Client: The target is a DUF7344 domain-containing protein from Natrialbaceae, possibly just one domain of it: MDHNDCNSDGSATEAECYFTNLEGSLSTDAILELLTHPYRRAILQYLIDASDETATIDGVTTHLVDRESRQSDDRSDRDRLEIAIIHIHLPMLSEKGIVEYDVRSREIRYRRHEGLEALLGCLRALDST

The starting design is an 87-residue minibinder: SRRRPYVTLPAYIILVIRDGGRRRYLSMKLEVRVSEDEVDEFLEKAYRSVLEELRRRGALSEELEEEARFNLRDIKKLILREFEEAR

A model of the two together, with the target as the first chain:
């Protein structure tokens, strides 16, 4: 028994898990949790598309502003989106090791994760059908 | 036309502190759960909790007090937006 409850799963023990490295970093449930919010999905896609694994908070914010403008013409609230990015979404991604970010230099580094990219790709394919 | 609903969201206060001469981030998660008339009281309690934690770490300074206030002012904007969207 794993004493702490285990996810026990137990299954995990079954090797099957090719798990593999895939699992070495994030559980599937954690990835799915990160992918539940449309802003986090948009942030991740922007980071995945960046050629050098880095981005700025300003670039991410502009990307989200552009998406939001298409739906609403009002506001925004670039400042408000930036506040949500800094105080909600980037910290959630950082807790799970997907990004590192520095609010003073305003730089974000994406830590590539094949499983997350695969699931995000599936979600995007689903949306386009 | 409605009563004020309650807002629930996670939000993070993020401060840069010096620890042993190095710069580090301190991140504190707030589970916000308030009705609109409780927002200021909740945030003041959160502020006092942040200051207590900074004091415990030997990191409290006027600069970090101001930074914490600025974080909470930004978090207040997020909370109030949620109430606007609930209308």
């Amino acid at each position: 028994m794993d004493h702490n409850d285990c996810n026990s799963d137990g299954s995990a023990t079954e090797a099957e898990c090719y798990f593999t490295n895939l699992e070495g970093s994030l559980s599937t449930d954690a990835i799915l949790e990160l992918l539940t919010h449309p802003y986090r999905r948009a942030i991740l896609q922007y980071l995945i598309d960046a050629s050098d694994e880095t981005a700025t908070i300003d670039g991410v914010t502009t990307h989200l502003v552009d998406r939001e403008s298409r739906q609403s013409d009002d506001r925004s609230d670039r400042d408000r989106l930036e506040i949500a990015i800094i105080h909600i979404h980037l910290p959630m991604l950082s807790e799970k090791g997907i990004v590192e970010y520095d609010v003073r230099s305003r730089e974000i580094r994406y830590r590539r994760h094949e499983g997350l990219e695969a699931l995000l790709g599936c979600l995007r394919a689903l949306d386009s059908t | 036309s409605r009563r004020r609903p309650y807002v629930t969201l996670p939000a993070y206060i993020i401060l840069v502190i010096r620890d042993g001469g190095r710069r580090r981030y301190l991140s504190m998660k707030l589970e916000v759960r308030v009705s609109e008339d409780e927002v200021d009281e909740f945030l003041e309690k959160a502020y006092r909790s942040v200051l207590e934690e900074l004091r415990r770490r030997g990191a409290l300074s006027e600069e970090l007090e101001e930074e914490a206030r600025f974080n909470l002012r930004d978090i207040k904007k997020l909370i109030l937006r949620e109430f606007e969207e609930a209308r």

How does it sit?

Consultant: On its first strand, Y12 pairs backbone to backbone with target H87, packs against H87, P91 and M92, and hydrogen-bonds to E95. On its second, R23 and Y25 engage target D102. Its second helix lies along target R80, I83, A84, H87 and I88. All structures and changes in binding here are computed, and none is confirmed by measurement. Each mutant is compared with the best design so far, the reference.

Client: What does A11V+Y25T do?

Consultant: It ranks far worse, with no reliable pose. Binder A11 grazes target H87 and I88, while Y25 hydrogen-bonds to D102. Valine might crowd the first site, or threonine fall short at the second, but this pair cannot separate them.

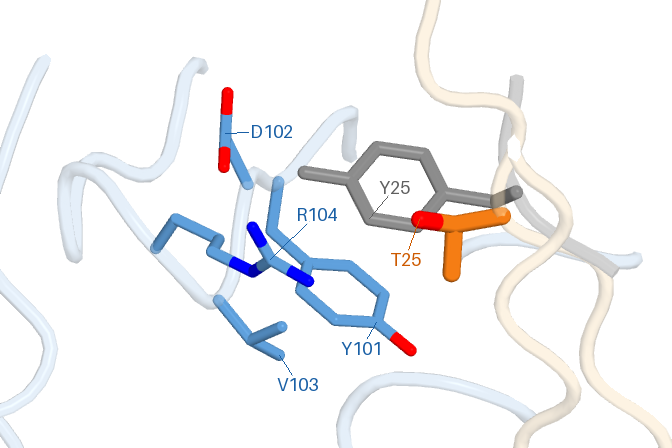
Y25T overlaid on the earlier pose near target Y101, D102, V103 and R104, with the old side chain gray, the new orange and target residues blue. Each close-up shows one of several predicted models, with close polar atoms joined by dashes; the description keeps to bonds found in a majority of the models.

Client: And R81Y, on the second helix?

Consultant: Predicted affinity is higher, making this the reference. The arginine sits beside another positive charge, target R80. In a shifted pose, tyrosine still packs on R80 and hydrogen-bonds to target D79. Less repulsion and the new bond probably both help.

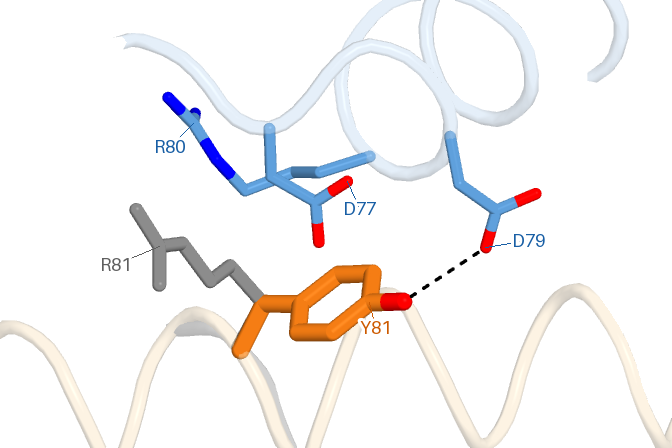
R81Y in the new pose, beside target D77, D79 and R80.

Client: How about Y12D+I14V+R24T?

Consultant: That mutant ranks far worse. Aspartate keeps the backbone bonds to target H87 but loses tyrosine's packing on H87 and M92 and its bond to E95. Valine touches target P91 instead of Y101 and V103, and position 24 has no lasting contact either way. The pose moves, and I suspect the smaller first-strand side chains leave this surface poorly covered.

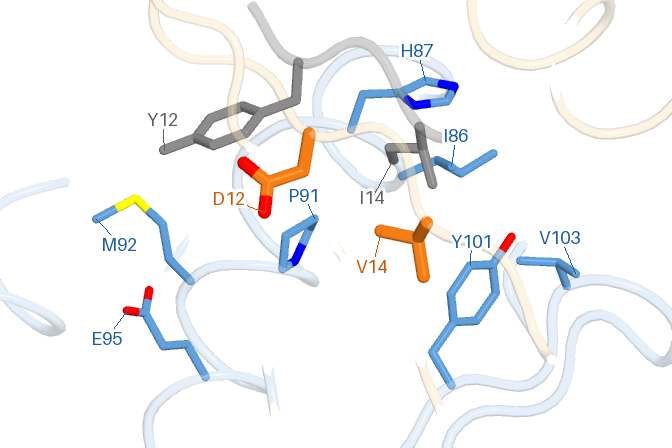
Y12D and I14V among target H87, P91, M92, E95, Y101 and V103.

Client: What happens with K77E+Y81M?

Consultant: Predicted affinity is lower. Binder 77 trades packing on target I83 for a salt bridge with R80. Methionine still rests on R80 but lacks tyrosine's bond to target D79. The bridge apparently does not repay the losses.

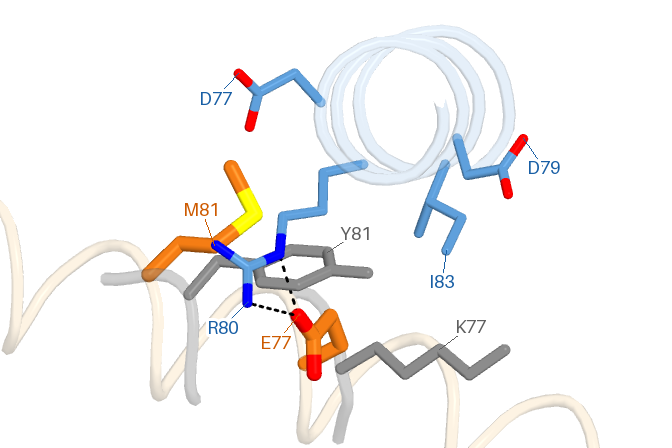
K77E and Y81M near target D77, D79, R80 and I83.

Client: And L26Y+I75V+L78F?

Consultant: It ranks far worse. Binder V75 still meets target H87, and F78 still meets I83, A84 and I88. The pose shifts, bringing the second strand, including Y26, against target Y18 to T20, while binder L9, V16 and D74 lose packing. The reshaped helix side chains may fit less well, though no single mutation can be blamed.

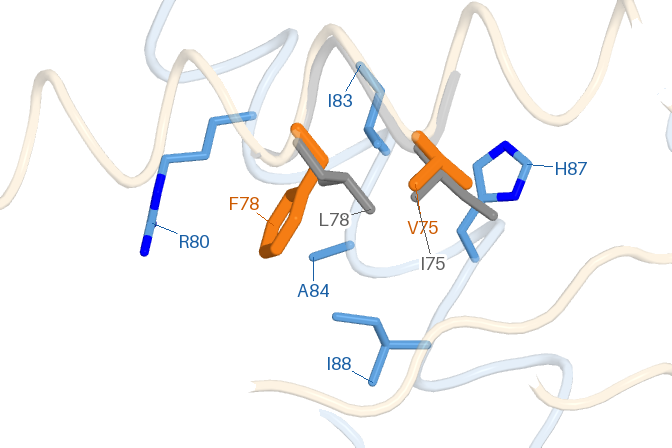
I75V and L78F in the new pose, facing target I83, A84, H87 and I88.

Client: What about A11I+I14F+K77Y?

Consultant: Predicted affinity is much lower. All three keep their target neighbors, and Y77 adds target R80. But the binder moves: L9 leaves target I88, Y12 stops packing on H87, and Y25 loses its bond to D102. The extra bulk plausibly displaces existing contacts.

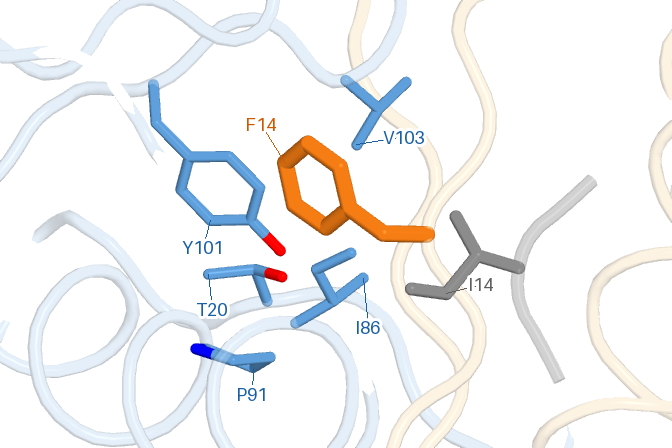
I14F near target T20, I86, P91, Y101 and V103.

Client: L78R by itself?

Consultant: This ranks far worse, and no dependable pose emerges. The leucine nestles against target I83, A84 and I88. Arginine would bring a charge into that nonpolar patch, where shedding its water is likely costly.

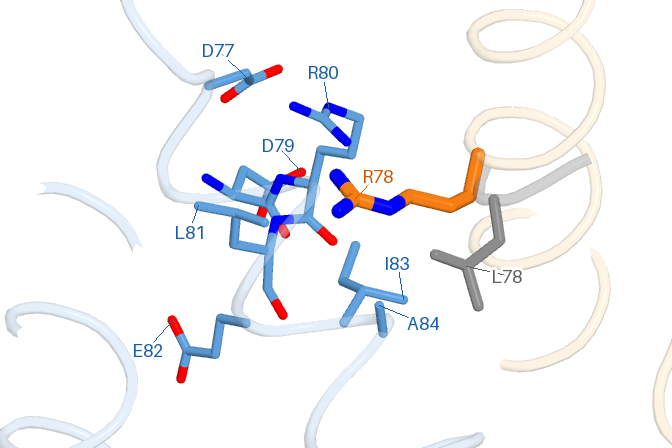
L78R overlaid on the earlier pose, near target R80, I83 and A84.

Client: How does Y81R+E85D fare?

Consultant: It ranks worse. Arginine gains a salt bridge to target D77, but gives up the bond to D79 and again faces R80's positive charge. The shorter aspartate at binder 85 loses glutamate's bridge to target R80. The result agrees with the earlier preference for tyrosine, though both mutations could contribute.

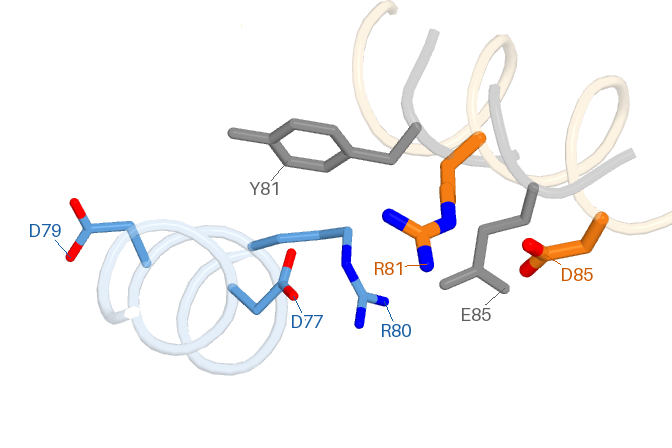
Y81R and E85D beside target D77, D79 and R80.

Client: And R23V+M28R+L78M?

Consultant: Predicted affinity is lower. Valine removes a like-charge pairing with target R104, but binder R18 approaches R104 as the pose shifts. Position 28 has no stable contact before or after. Methionine keeps leucine's partners and adds target H87, so the contacts offer no clear explanation.

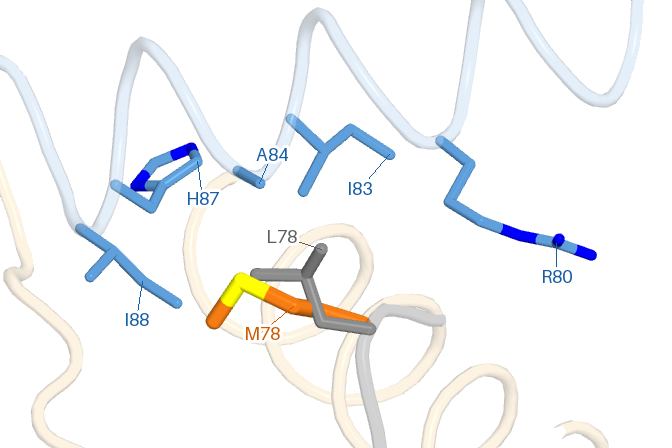
L78M against target R80, I83, A84, H87 and I88.

Client: What does L9K+R23K give?

Consultant: A mutant that ranks far worse. Binder K23 swaps arginine's proximity to target R104 for a salt bridge with D102, but K9 abandons leucine's packing on target I88. In the altered pose, binder V16 and Y25 lose contacts too. Again, a new bridge seems unable to offset lost packing.

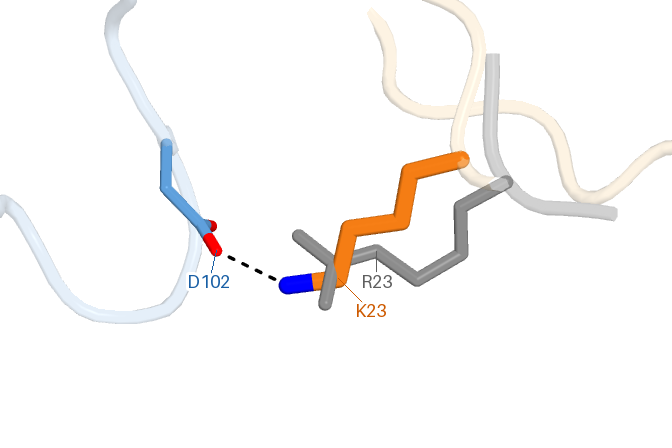
R23K in the new pose, beside target D102.

Client: And E85A alone?

Consultant: Predicted affinity is essentially unchanged, so the reference stays. Alanine drops the salt bridge to target R80, while binder Y25 picks up packing on target V103. That bridge looks dispensable, perhaps because water competes for exposed charges.

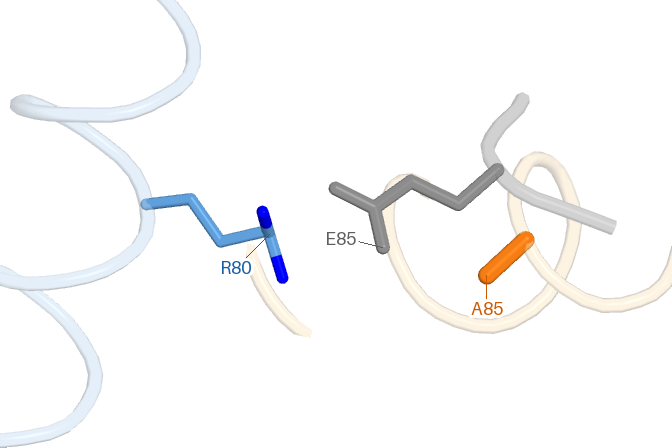
E85A near target R80.

Client: What about A11W?

Consultant: It ranks far worse, without a credible pose. Alanine only brushes target H87 and I88, but light contact need not mean spare room. Valine and isoleucine here also belong to poorly ranked mutants, and tryptophan alone suggests that space is tight.

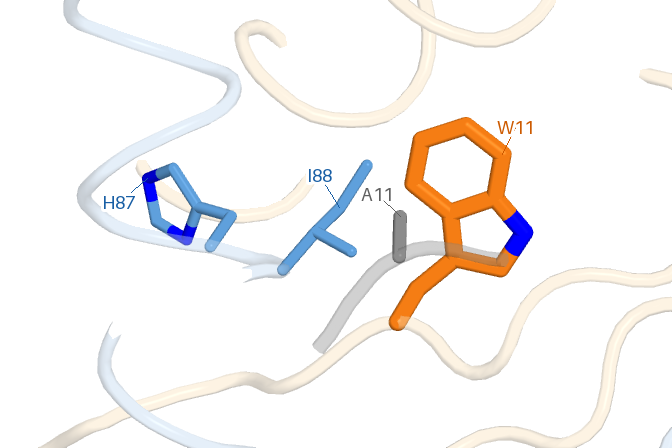
A11W beside target H87 and I88.

Client: And I75L?

Consultant: Predicted affinity is much lower. Isoleucine packs on target H87, whereas leucine has no lasting contact and the pose changes. The two are the same size but branch differently, so shape probably matters. Valine keeps that contact, yet its mutant also ranks far worse, so touching H87 is no guarantee.

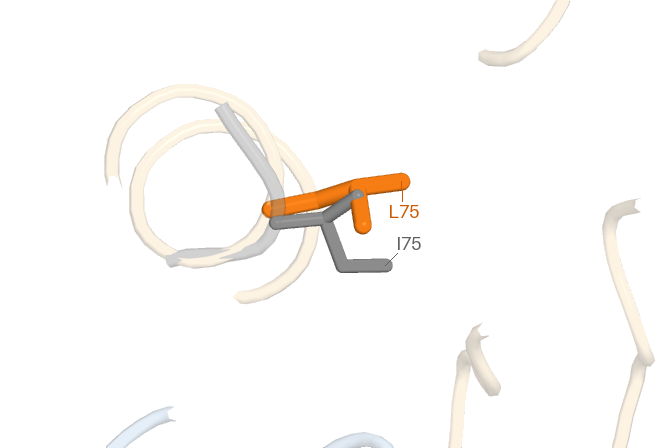
I75L in the new pose, with no target residue close enough to draw.

Client: How does Y25T+E63D+F83H do?

Consultant: It ranks better and becomes the reference. Binder 25 gives up its bond to target D102 and just grazes V103 in a shifted pose. Binder 63 and 83 have no persistent target contact before or after, so the contacts do not explain the gain. Since Y25T is tolerated here, A11V looks the likelier problem in their earlier pairing, although the background differs.

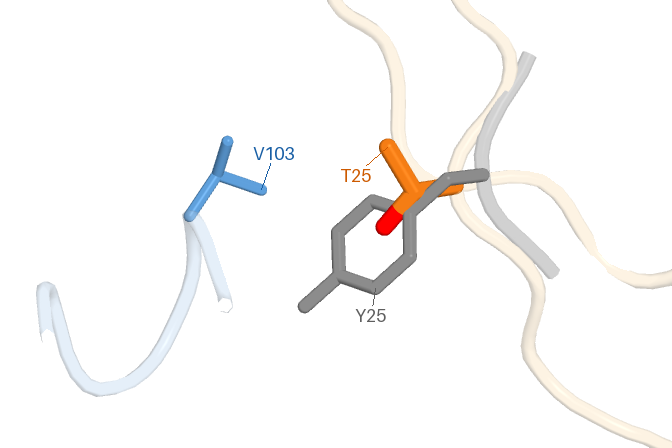
Y25T in the new pose, near target V103.

Client: And V16A+E85A?

Consultant: Predicted affinity is higher, and both mutations carry forward. Valine only skims target V103, while alanine packs on R104. Binder T25 now hydrogen-bonds to the backbone of target Y101 and V103, and Y12 reaches T20. Position 85 is out of contact either way. With E85A neutral earlier, V16A is the likelier contributor, perhaps letting the strands settle closer.

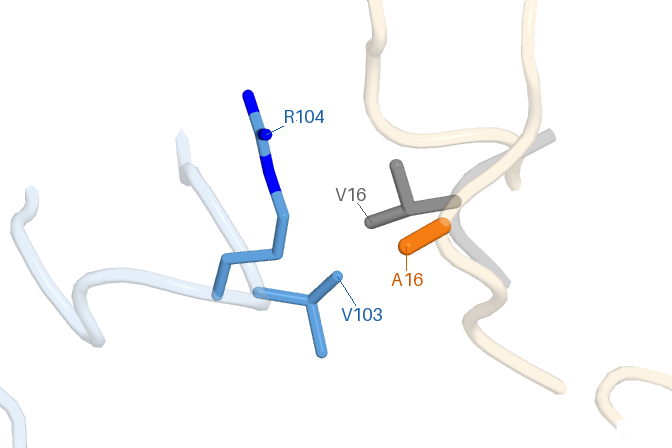
V16A in the new pose, beside target V103 and R104.

Client: What about P10K+S49Q+L78P?

Consultant: It ranks far worse, and the binder has no trustworthy placement. Binder P10 lightly touches target H87, I88 and M92, S49 packs on C17, and L78 covers the nonpolar patch. Proline at 78 probably disrupts the helix as well as that packing, but the other mutations may share the blame.

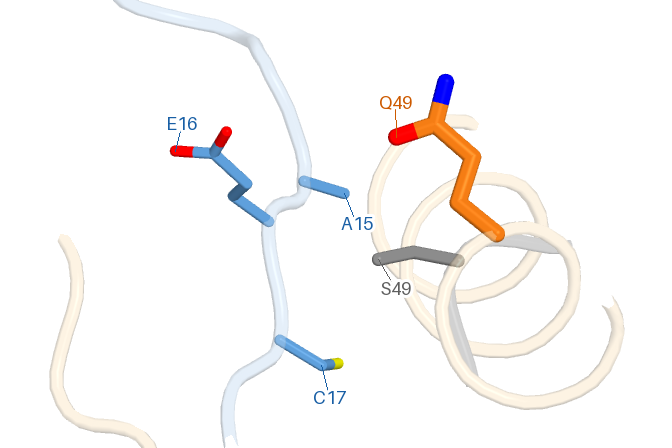
S49Q overlaid on the earlier pose, near target A15, E16 and C17.

Client: Which design comes out best?

Consultant: The one carrying V16A+Y25T+E63D+R81Y+F83H+E85A. It ranks far better than the start, with a confidently predicted interface. Its sequence is: SRRRPYVTLPAYIILAIRDGGRRRTLSMKLEVRVSEDEVDEFLEKAYRSVLEELRRRGALSEDLEEEARFNLRDIKKLILYEHEAAR

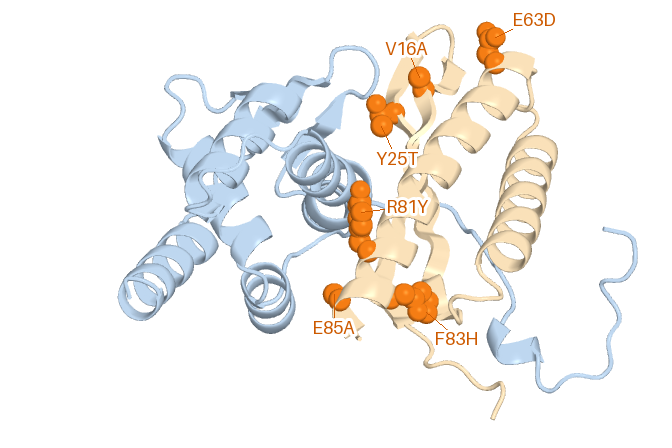
The final complex, with the target pale blue, the binder pale orange and side chains that differ from the start as orange spheres.

Client: So what does this target want from a binder?

Consultant: The predictions favor closely fitted nonpolar packing around target I83, A84, H87 and I88, supplied by binder I75 and L78 and flanked by N71, D74 and K77. On the first strand, they favor tyrosine at 12, combining backbone pairing, ring packing and a bond to target E95, with isoleucine at 14 covering P91, Y101 and V103. Facing target R80, tyrosine at binder 81 is preferred to arginine, although its bond to D79 is absent from the final model.

Near target Y101 to R104, the best design uses small residues, A16 and a hydrogen-bonding T25, though neither is tested alone. Its second strand also pairs with target Y18 and T20 through the backbones of K29 and S27, while L26, M28, L30 and the first helix pack around target A15, C17 and F19.

The predictions argue against bulk at binder 11, reshaping 75, and charge or proline at 78. They also discourage trading nonpolar packing for a salt bridge: every mutant here that makes that trade ranks worse.